Substitutions in a minibinder against a rhodanese-like protein

A loop arginine, lying beside a largely nonpolar stretch of helix, was the most distinctive residue of the site. The target was a rhodanese-like domain-containing protein from Hydrotalea sp., possibly a single domain of it, and the binder was a helical miniprotein of 69 residues. All structures and binding effects described here were model predictions, not experimental findings.

Target sequence: MKTFFLSGAIVIDVRTNTTYQKAHANGTTNIPFEQLKNAIPVLLQINRVYILVCETGASSSIAVNILRAAGIEAYNGGCWQQLNELLFC

Starting binder: MSREELKIRVKILVAIIKQYGSEEARKIASELEKAAEKGEDEAEIMKLAMKLLKMLNKDLDKREKERNQ

Co-folded model of the target and the binder:
Amino acid sequence: MKTFFLSGAIVIDVRTNTTYQKAHANGTTNIPFEQLKNAIPVLLQINRVYILVCETGASSSIAVNILRAAGIEAYNGGCWQQLNELLFC
Amino acid sequence: MSREELKIRVKILVAIIKQYGSEEARKIASELEKAAEKGEDEAEIMKLAMKLLKMLNKDLDKREKERNQ
Repeated sequence: MKTFFLSGAIVIDVRTNTTYQKAHANGTTNIPFEQLKNAIPVLLQINRVYILVCETGASSSIAVNILRAAGIEAYNGGCWQQLNELLFC
Repeated sequence: MSREELKIRVKILVAIIKQYGSEEARKIASELEKAAEKGEDEAEIMKLAMKLLKMLNKDLDKREKERNQ
């Protein structure tokens, strides 16, 4: 996980926009889980490694499988709060 | 593609550029978002989106190189 952040991976928070706006890890982009399939063409065109985070890691685990099924390199970053402390503290 | 599909893709691209793009890329992304919401010409929107993708890729490469220093 840490190596991908050092390589310029894009971190996607899949929580709802409402929960994301209240608090989120710095350096992340919000794409709500329900919009993730709509994002696939854009993510393929950017062609980077993606790290998915959410509240507990459960939704981001599913999100990783969705992206990988589309040929996108993705990893489960787990809970957004733990990621923030790991990356930016 | 449909107008709704185009708006969704633009919104997602803009969100990524707001976090990872340069100031120049973010400025153009704001213009693209406005154009898509107003229903501007699809070909013009696609042209701006391709330009932004190239800019974003360059900006991400810069971030990777700076971190490896």

The binder's first helix ran across target N38, A39, P41, V42 and I46, and its Y20 hydrogen-bonded to the backbone of target V11 and G27. Its third helix faced target Q45, I46, I10, S7 and the arginine, R48. Each trial altered the binder and was compared with the working design, the best obtained up to that point.

Trial 1. R9Q, A15P and M50F were made together. Binder R9 had rested on target P41 and V42, while A15 and M50 only grazed target T29 and Q45, respectively. Predicted affinity worsened greatly. No reliable bound arrangement emerged. Proline may have disrupted the first helix, although its effect was not isolated.

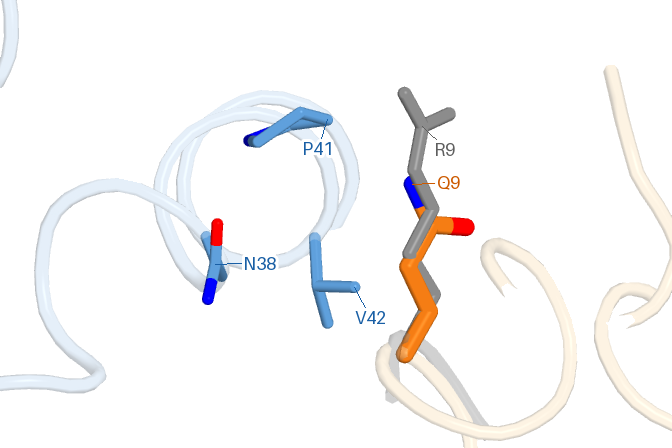
R9Q, overlaid on the earlier design's pose near target N38, P41 and V42, with the old side chain gray, the new one orange and target residues blue. Only one of the repeated predictions is pictured each time, with dashes for its possible hydrogen bonds; the discussion ignores those that don't recur across predictions.

Trial 2. R67I altered a third-helix arginine that had scarcely reached target L6. The model suggested that affinity was higher than before, and the substitution entered the working design. I67 packed against that leucine, a nonpolar pairing that probably explained the gain. Binder R63 also acquired a hydrogen bond to the backbone of target G8.

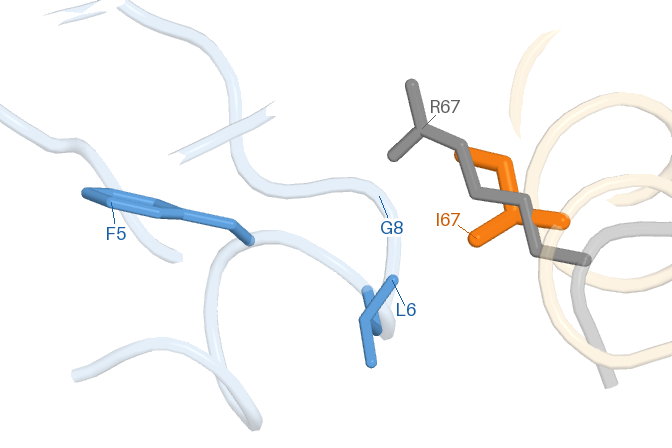
R67I beside target F5, L6 and G8.

Trial 3. D61F replaced an aspartate that formed a salt bridge with target R48. Per the model, binding fell steeply. F61 hardly met the arginine, and the hydrogen bonds from binder N57 to target R48 and from binder R63 to target G8 disappeared. New packing of binder I67 on target F5 apparently could not offset the lost charge pairing.

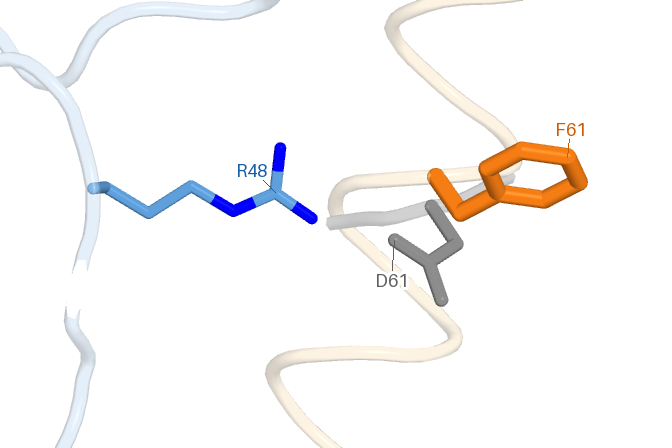
D61F beside target R48.

Trial 4. E64F exchanged a glutamate that lay against target S7 and also formed a salt bridge with target R48. Predicted affinity worsened. F64 packed on target G8 instead, and binder N68 reached target L6, but binder R63 lost its hydrogen bond. The ring seemed a poorer fit here than the flexible, acidic glutamate.

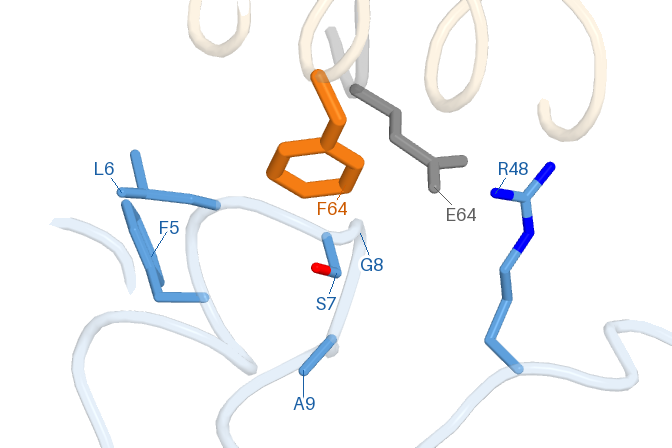
E64F with target S7, G8, R48 and their neighbors.

Trial 5. L60Q changed a leucine packed against target I10 and R48. The model suggested that this left affinity far lower. Q60 touched and hydrogen-bonded to the arginine but left I10, while binder N57 and D61 lost their polar bonds to R48. Leucine probably both covered a nonpolar patch and held the arginine in place for its other partners.

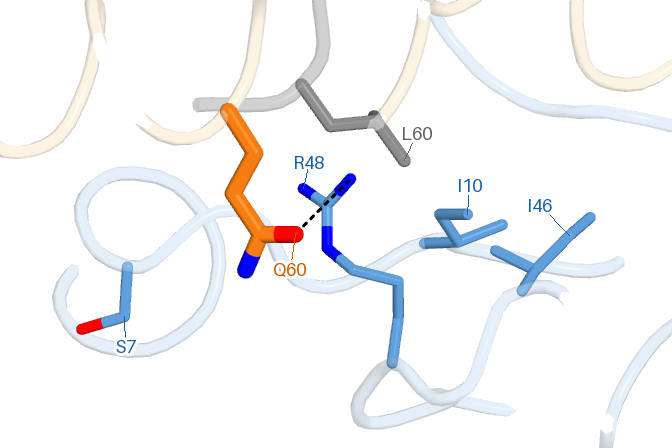
L60Q among target S7, I10, I46 and R48.

Trial 6. R63L replaced the arginine that touched target G8 and hydrogen-bonded to its backbone. Per the model, binding moved sharply downward. L63 found no lasting partner, binder N57 lost a hydrogen bond to target R48, and binder E64 left target S7, although binder I67 reached target F5. A long, polar side chain may have suited this exposed backbone better than a hydrocarbon.

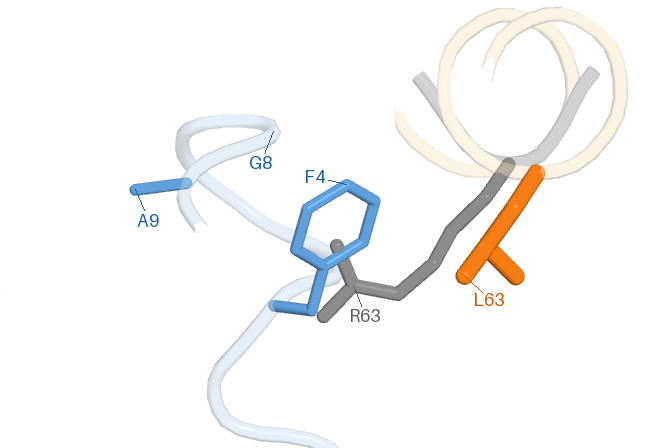
R63L near target F4, G8 and A9.

Trial 7. D61G removed the side chain that paired with target R48. Predicted affinity declined. G61 made almost no contact, and binder N57 lost both its backbone and side-chain hydrogen bonds to the arginine. As with phenylalanine, the missing carboxylate was the likely cause, perhaps compounded by glycine's tendency to loosen helices.

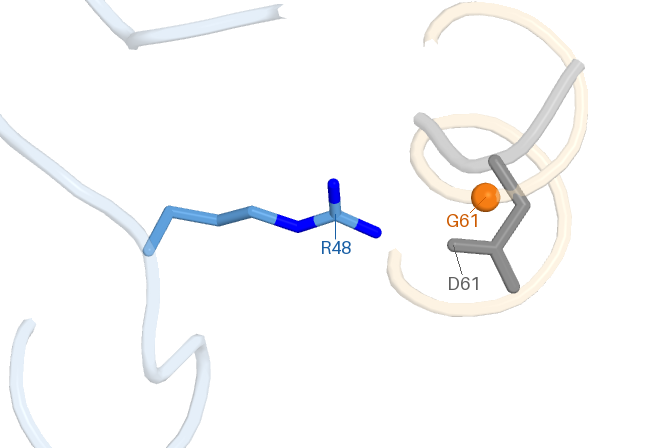
D61G next to target R48.

Trial 8. R9D reversed the charge of the residue lying across target P41 and V42. The model suggested that affinity ended lower than before. D9 only brushed target N38 and V42. Binder I8 shifted from target N38 to P41 and V42, and binder I12 lost its hold on V42. Aspartate was probably too short to cover this nonpolar surface.

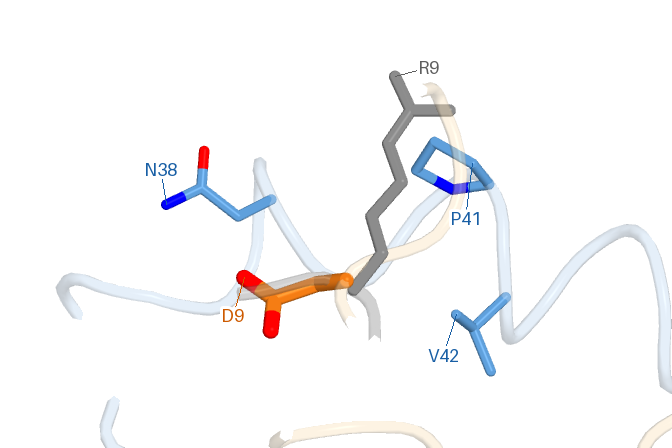
R9D facing target N38, P41 and V42.

Trial 9. Q19T, N57Q and L60W were combined. Binder Q19 had packed on target G27 and T28, N57 had hydrogen-bonded to target R48, and L60 had lain against target I10 and R48. Per the model, binding dropped substantially. T19 added hydrogen bonds to target T28 and T29, and W60 extended to target G8, but Q57 barely engaged the target. The salt bridge of binder D61 vanished, as did the hydrogen bond of R63 and the packing of E64. Crowding around the arginine was plausible, but no single substitution could be blamed.

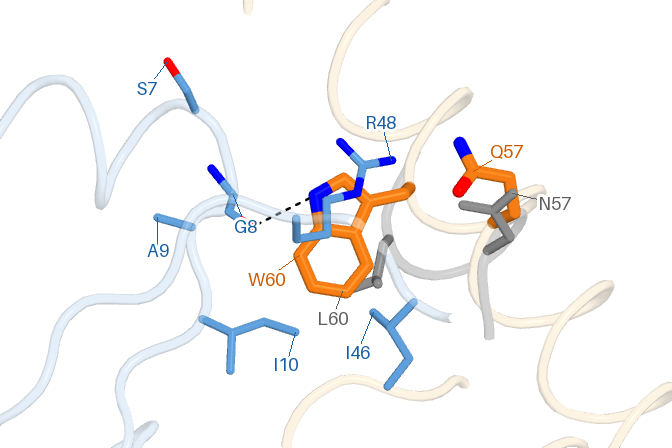
L60W and N57Q with target G8, I10, I46 and R48.

Trial 10. A15S altered an alanine in marginal contact with target T29 and N30. Predicted affinity was essentially maintained, and the working design kept alanine. S15 formed a hydrogen bond to T29 through its own backbone, which seemed to add little at this peripheral position.

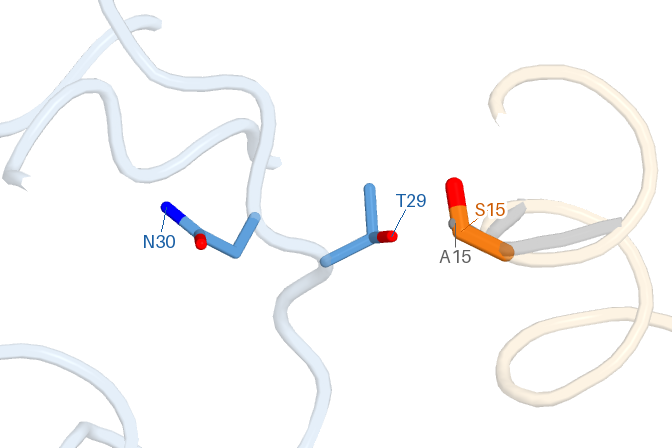
A15S alongside target T29 and N30.

Trial 11. I16T, Q19R and L60E were introduced together. Binder I16 had packed on target I46, Q19 on target G27 and T28, and L60 on target I10 and R48. The model suggested that affinity was much lower, and it could not place the binder with confidence. Making nonpolar contacts polar in both helices may have been responsible, although the individual effects remained unresolved.

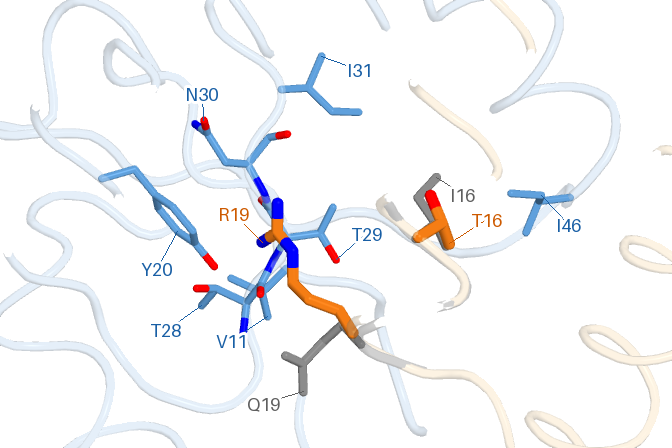
Q19R and I16T, overlaid on the earlier design's pose near target T28, T29, I31 and I46.

Trial 12. I8A shortened a first-helix residue that packed on target N38. Per the model, binding moved upward, and the substitution was carried forward. A8 still touched N38, so the contacts did not explain the gain. Alanine's preference for helices, or less bulk beside a polar residue, may have helped.

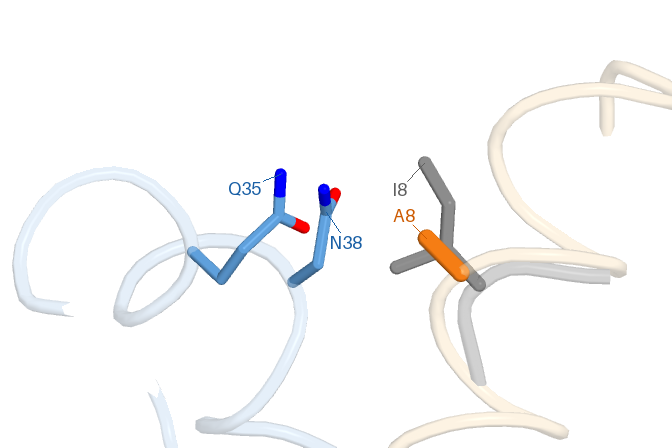
I8A near target Q35 and N38.

Trial 13. R63M replaced the arginine that lay on target G8 and bonded to its backbone. Predicted affinity worsened markedly, and no dependable pose was found. Methionine retained much of arginine's length but, like leucine, lacked its charge and hydrogen-bond donors, suggesting that length alone was insufficient.

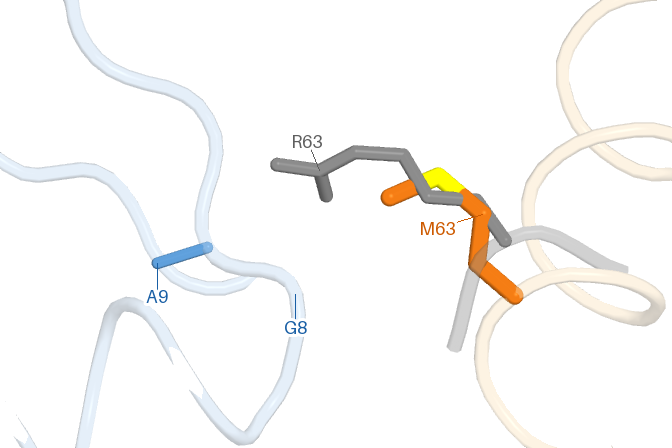
R63M, overlaid on the earlier design's pose beside target G8 and A9.

Trial 14. Q19D, L53T and N57K were made together. Binder Q19 had touched target G27 and T28, L53 had packed on target Q45, and N57 had hydrogen-bonded to target R48 through backbone and side chain. The model suggested that affinity was higher, and all three joined the working design. D19 packed on and hydrogen-bonded to target T29, and T53 contacted target Q45 and I46. K57 kept the backbone bond to R48, packed on I46 and hydrogen-bonded to the backbone of Q45. These contacts may have secured both helices, but credit could not be divided among them. Binder R63 left target G8, so that bond was evidently dispensable here and may not fully explain the earlier losses at position 63.

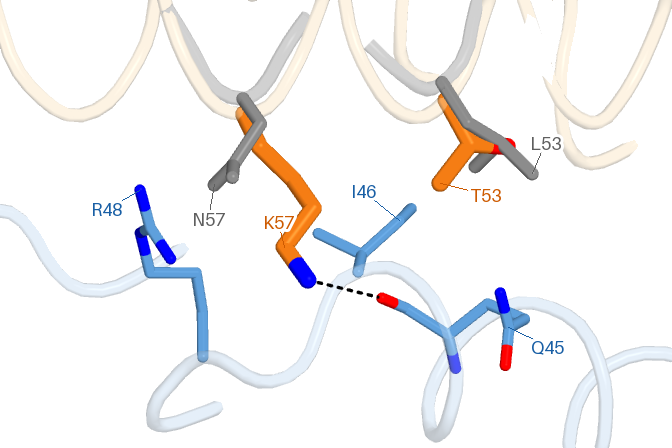
N57K and L53T against target Q45, I46 and R48.

Trial 15. I12F, D61S and I67L were combined. Binder I12 had packed among target I31, N38, A39 and V42, D61 had paired with target R48, and I67 had rested on target L6. Per the model, binding moved downward. F12 additionally reached target Q35, to which binder K11 now hydrogen-bonded, but S61 and L67 made only glancing contacts. Binder A8 and L13 lost their packing, and K57 its backbone bond to R48. Loss of the salt bridge fitted the earlier results at position 61, though the other substitutions may have contributed.

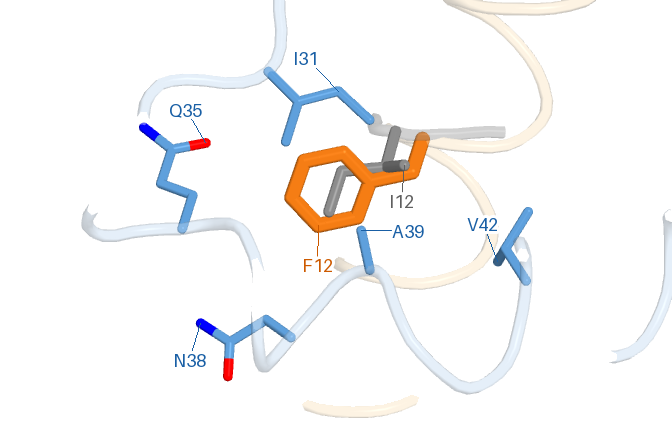
I12F among target I31, Q35, N38, A39 and V42.

Trial 16. R9Q, this time alone, changed the residue covering target P41 and V42. Predicted affinity stayed about the same, and arginine was retained. Q9 preserved both contacts, implying that reach mattered more than positive charge. The large loss in trial 1 therefore probably arose from A15P or M50F, although the background had since changed.

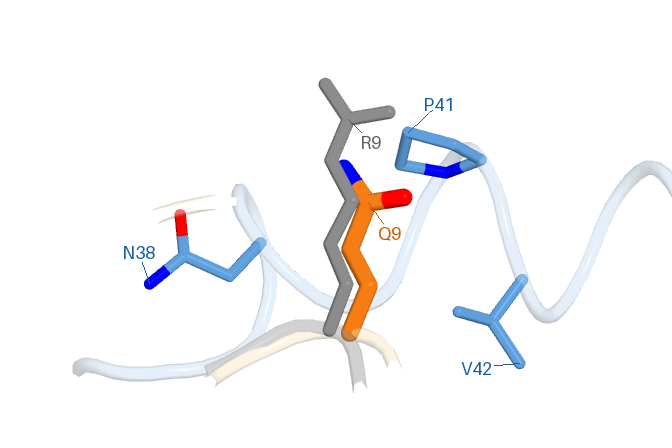
R9Q opposite target N38, P41 and V42.

Trial 17. E64D shortened a glutamate that, in the current working design, simply packed on target S7. The model suggested that this left affinity lower. D64 gave up that packing but gained a salt bridge with target R48 and a hydrogen bond to the backbone of target G8. The contacts did not readily explain the decline, though phenylalanine had also left S7, and aspartate is less favorable in helices.

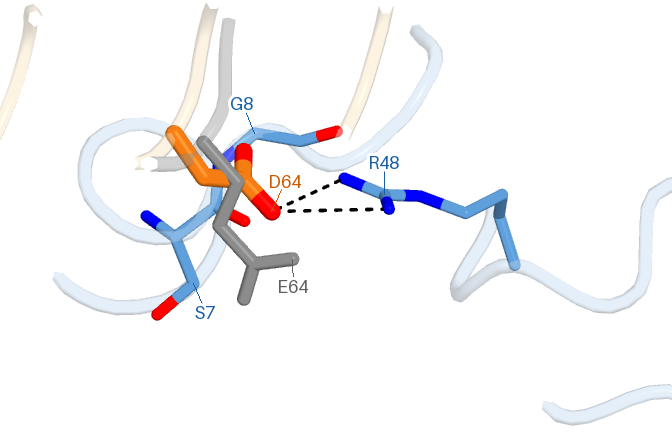
E64D with target S7, G8 and R48.

The best design overall came from trial 14 and carried I8A, Q19D, L53T, N57K and R67I. Its predicted binding was far better than that of the starting design, and its interface was modelled with confidence.

Final binder: MSREELKARVKILVAIIKDYGSEEARKIASELEKAAEKGEDEAEIMKLAMKLTKMLKKDLDKREKEINQ

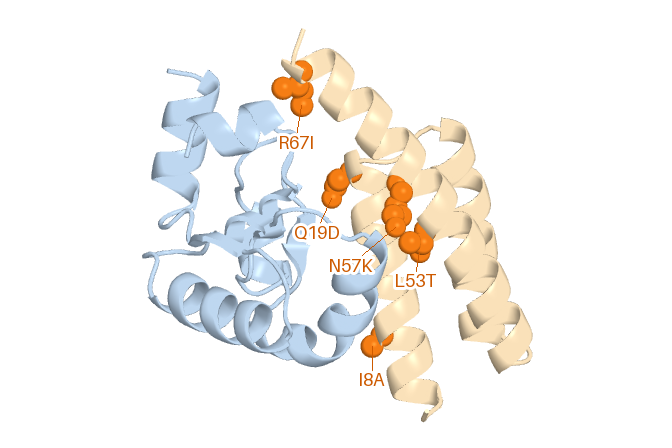
The whole final complex, with the target pale blue, the binder pale orange and side chains differing from the start shown as orange spheres.

The predictions favored a binder that met target R48 with both nonpolar packing and charge: leucine at binder position 60, also covering target I10, and aspartate at 61. Further along the third helix they favored arginine at 63, glutamate at 64 and isoleucine at 67 against target L6. D19, T53 and K57 were favored as a set. In the first helix, position 8 did better with alanine, position 9 suited a side chain long enough to cover target P41 and V42, and position 15 accepted alanine or serine. Binder I12, L13, I16 and L56 covered the nonpolar surface around target V42 and I46, and Y20 bonded to the target backbone, although none was tested alone.

The predictions argued against removing the acid at 61, making 60 polar or 63 nonpolar, and placing aspartate at 9 or either aspartate or phenylalanine at 64. Proline within the first helix remained suspect. New hydrogen bonds or salt bridges were not in themselves enough to improve predicted binding, especially where they displaced existing packing.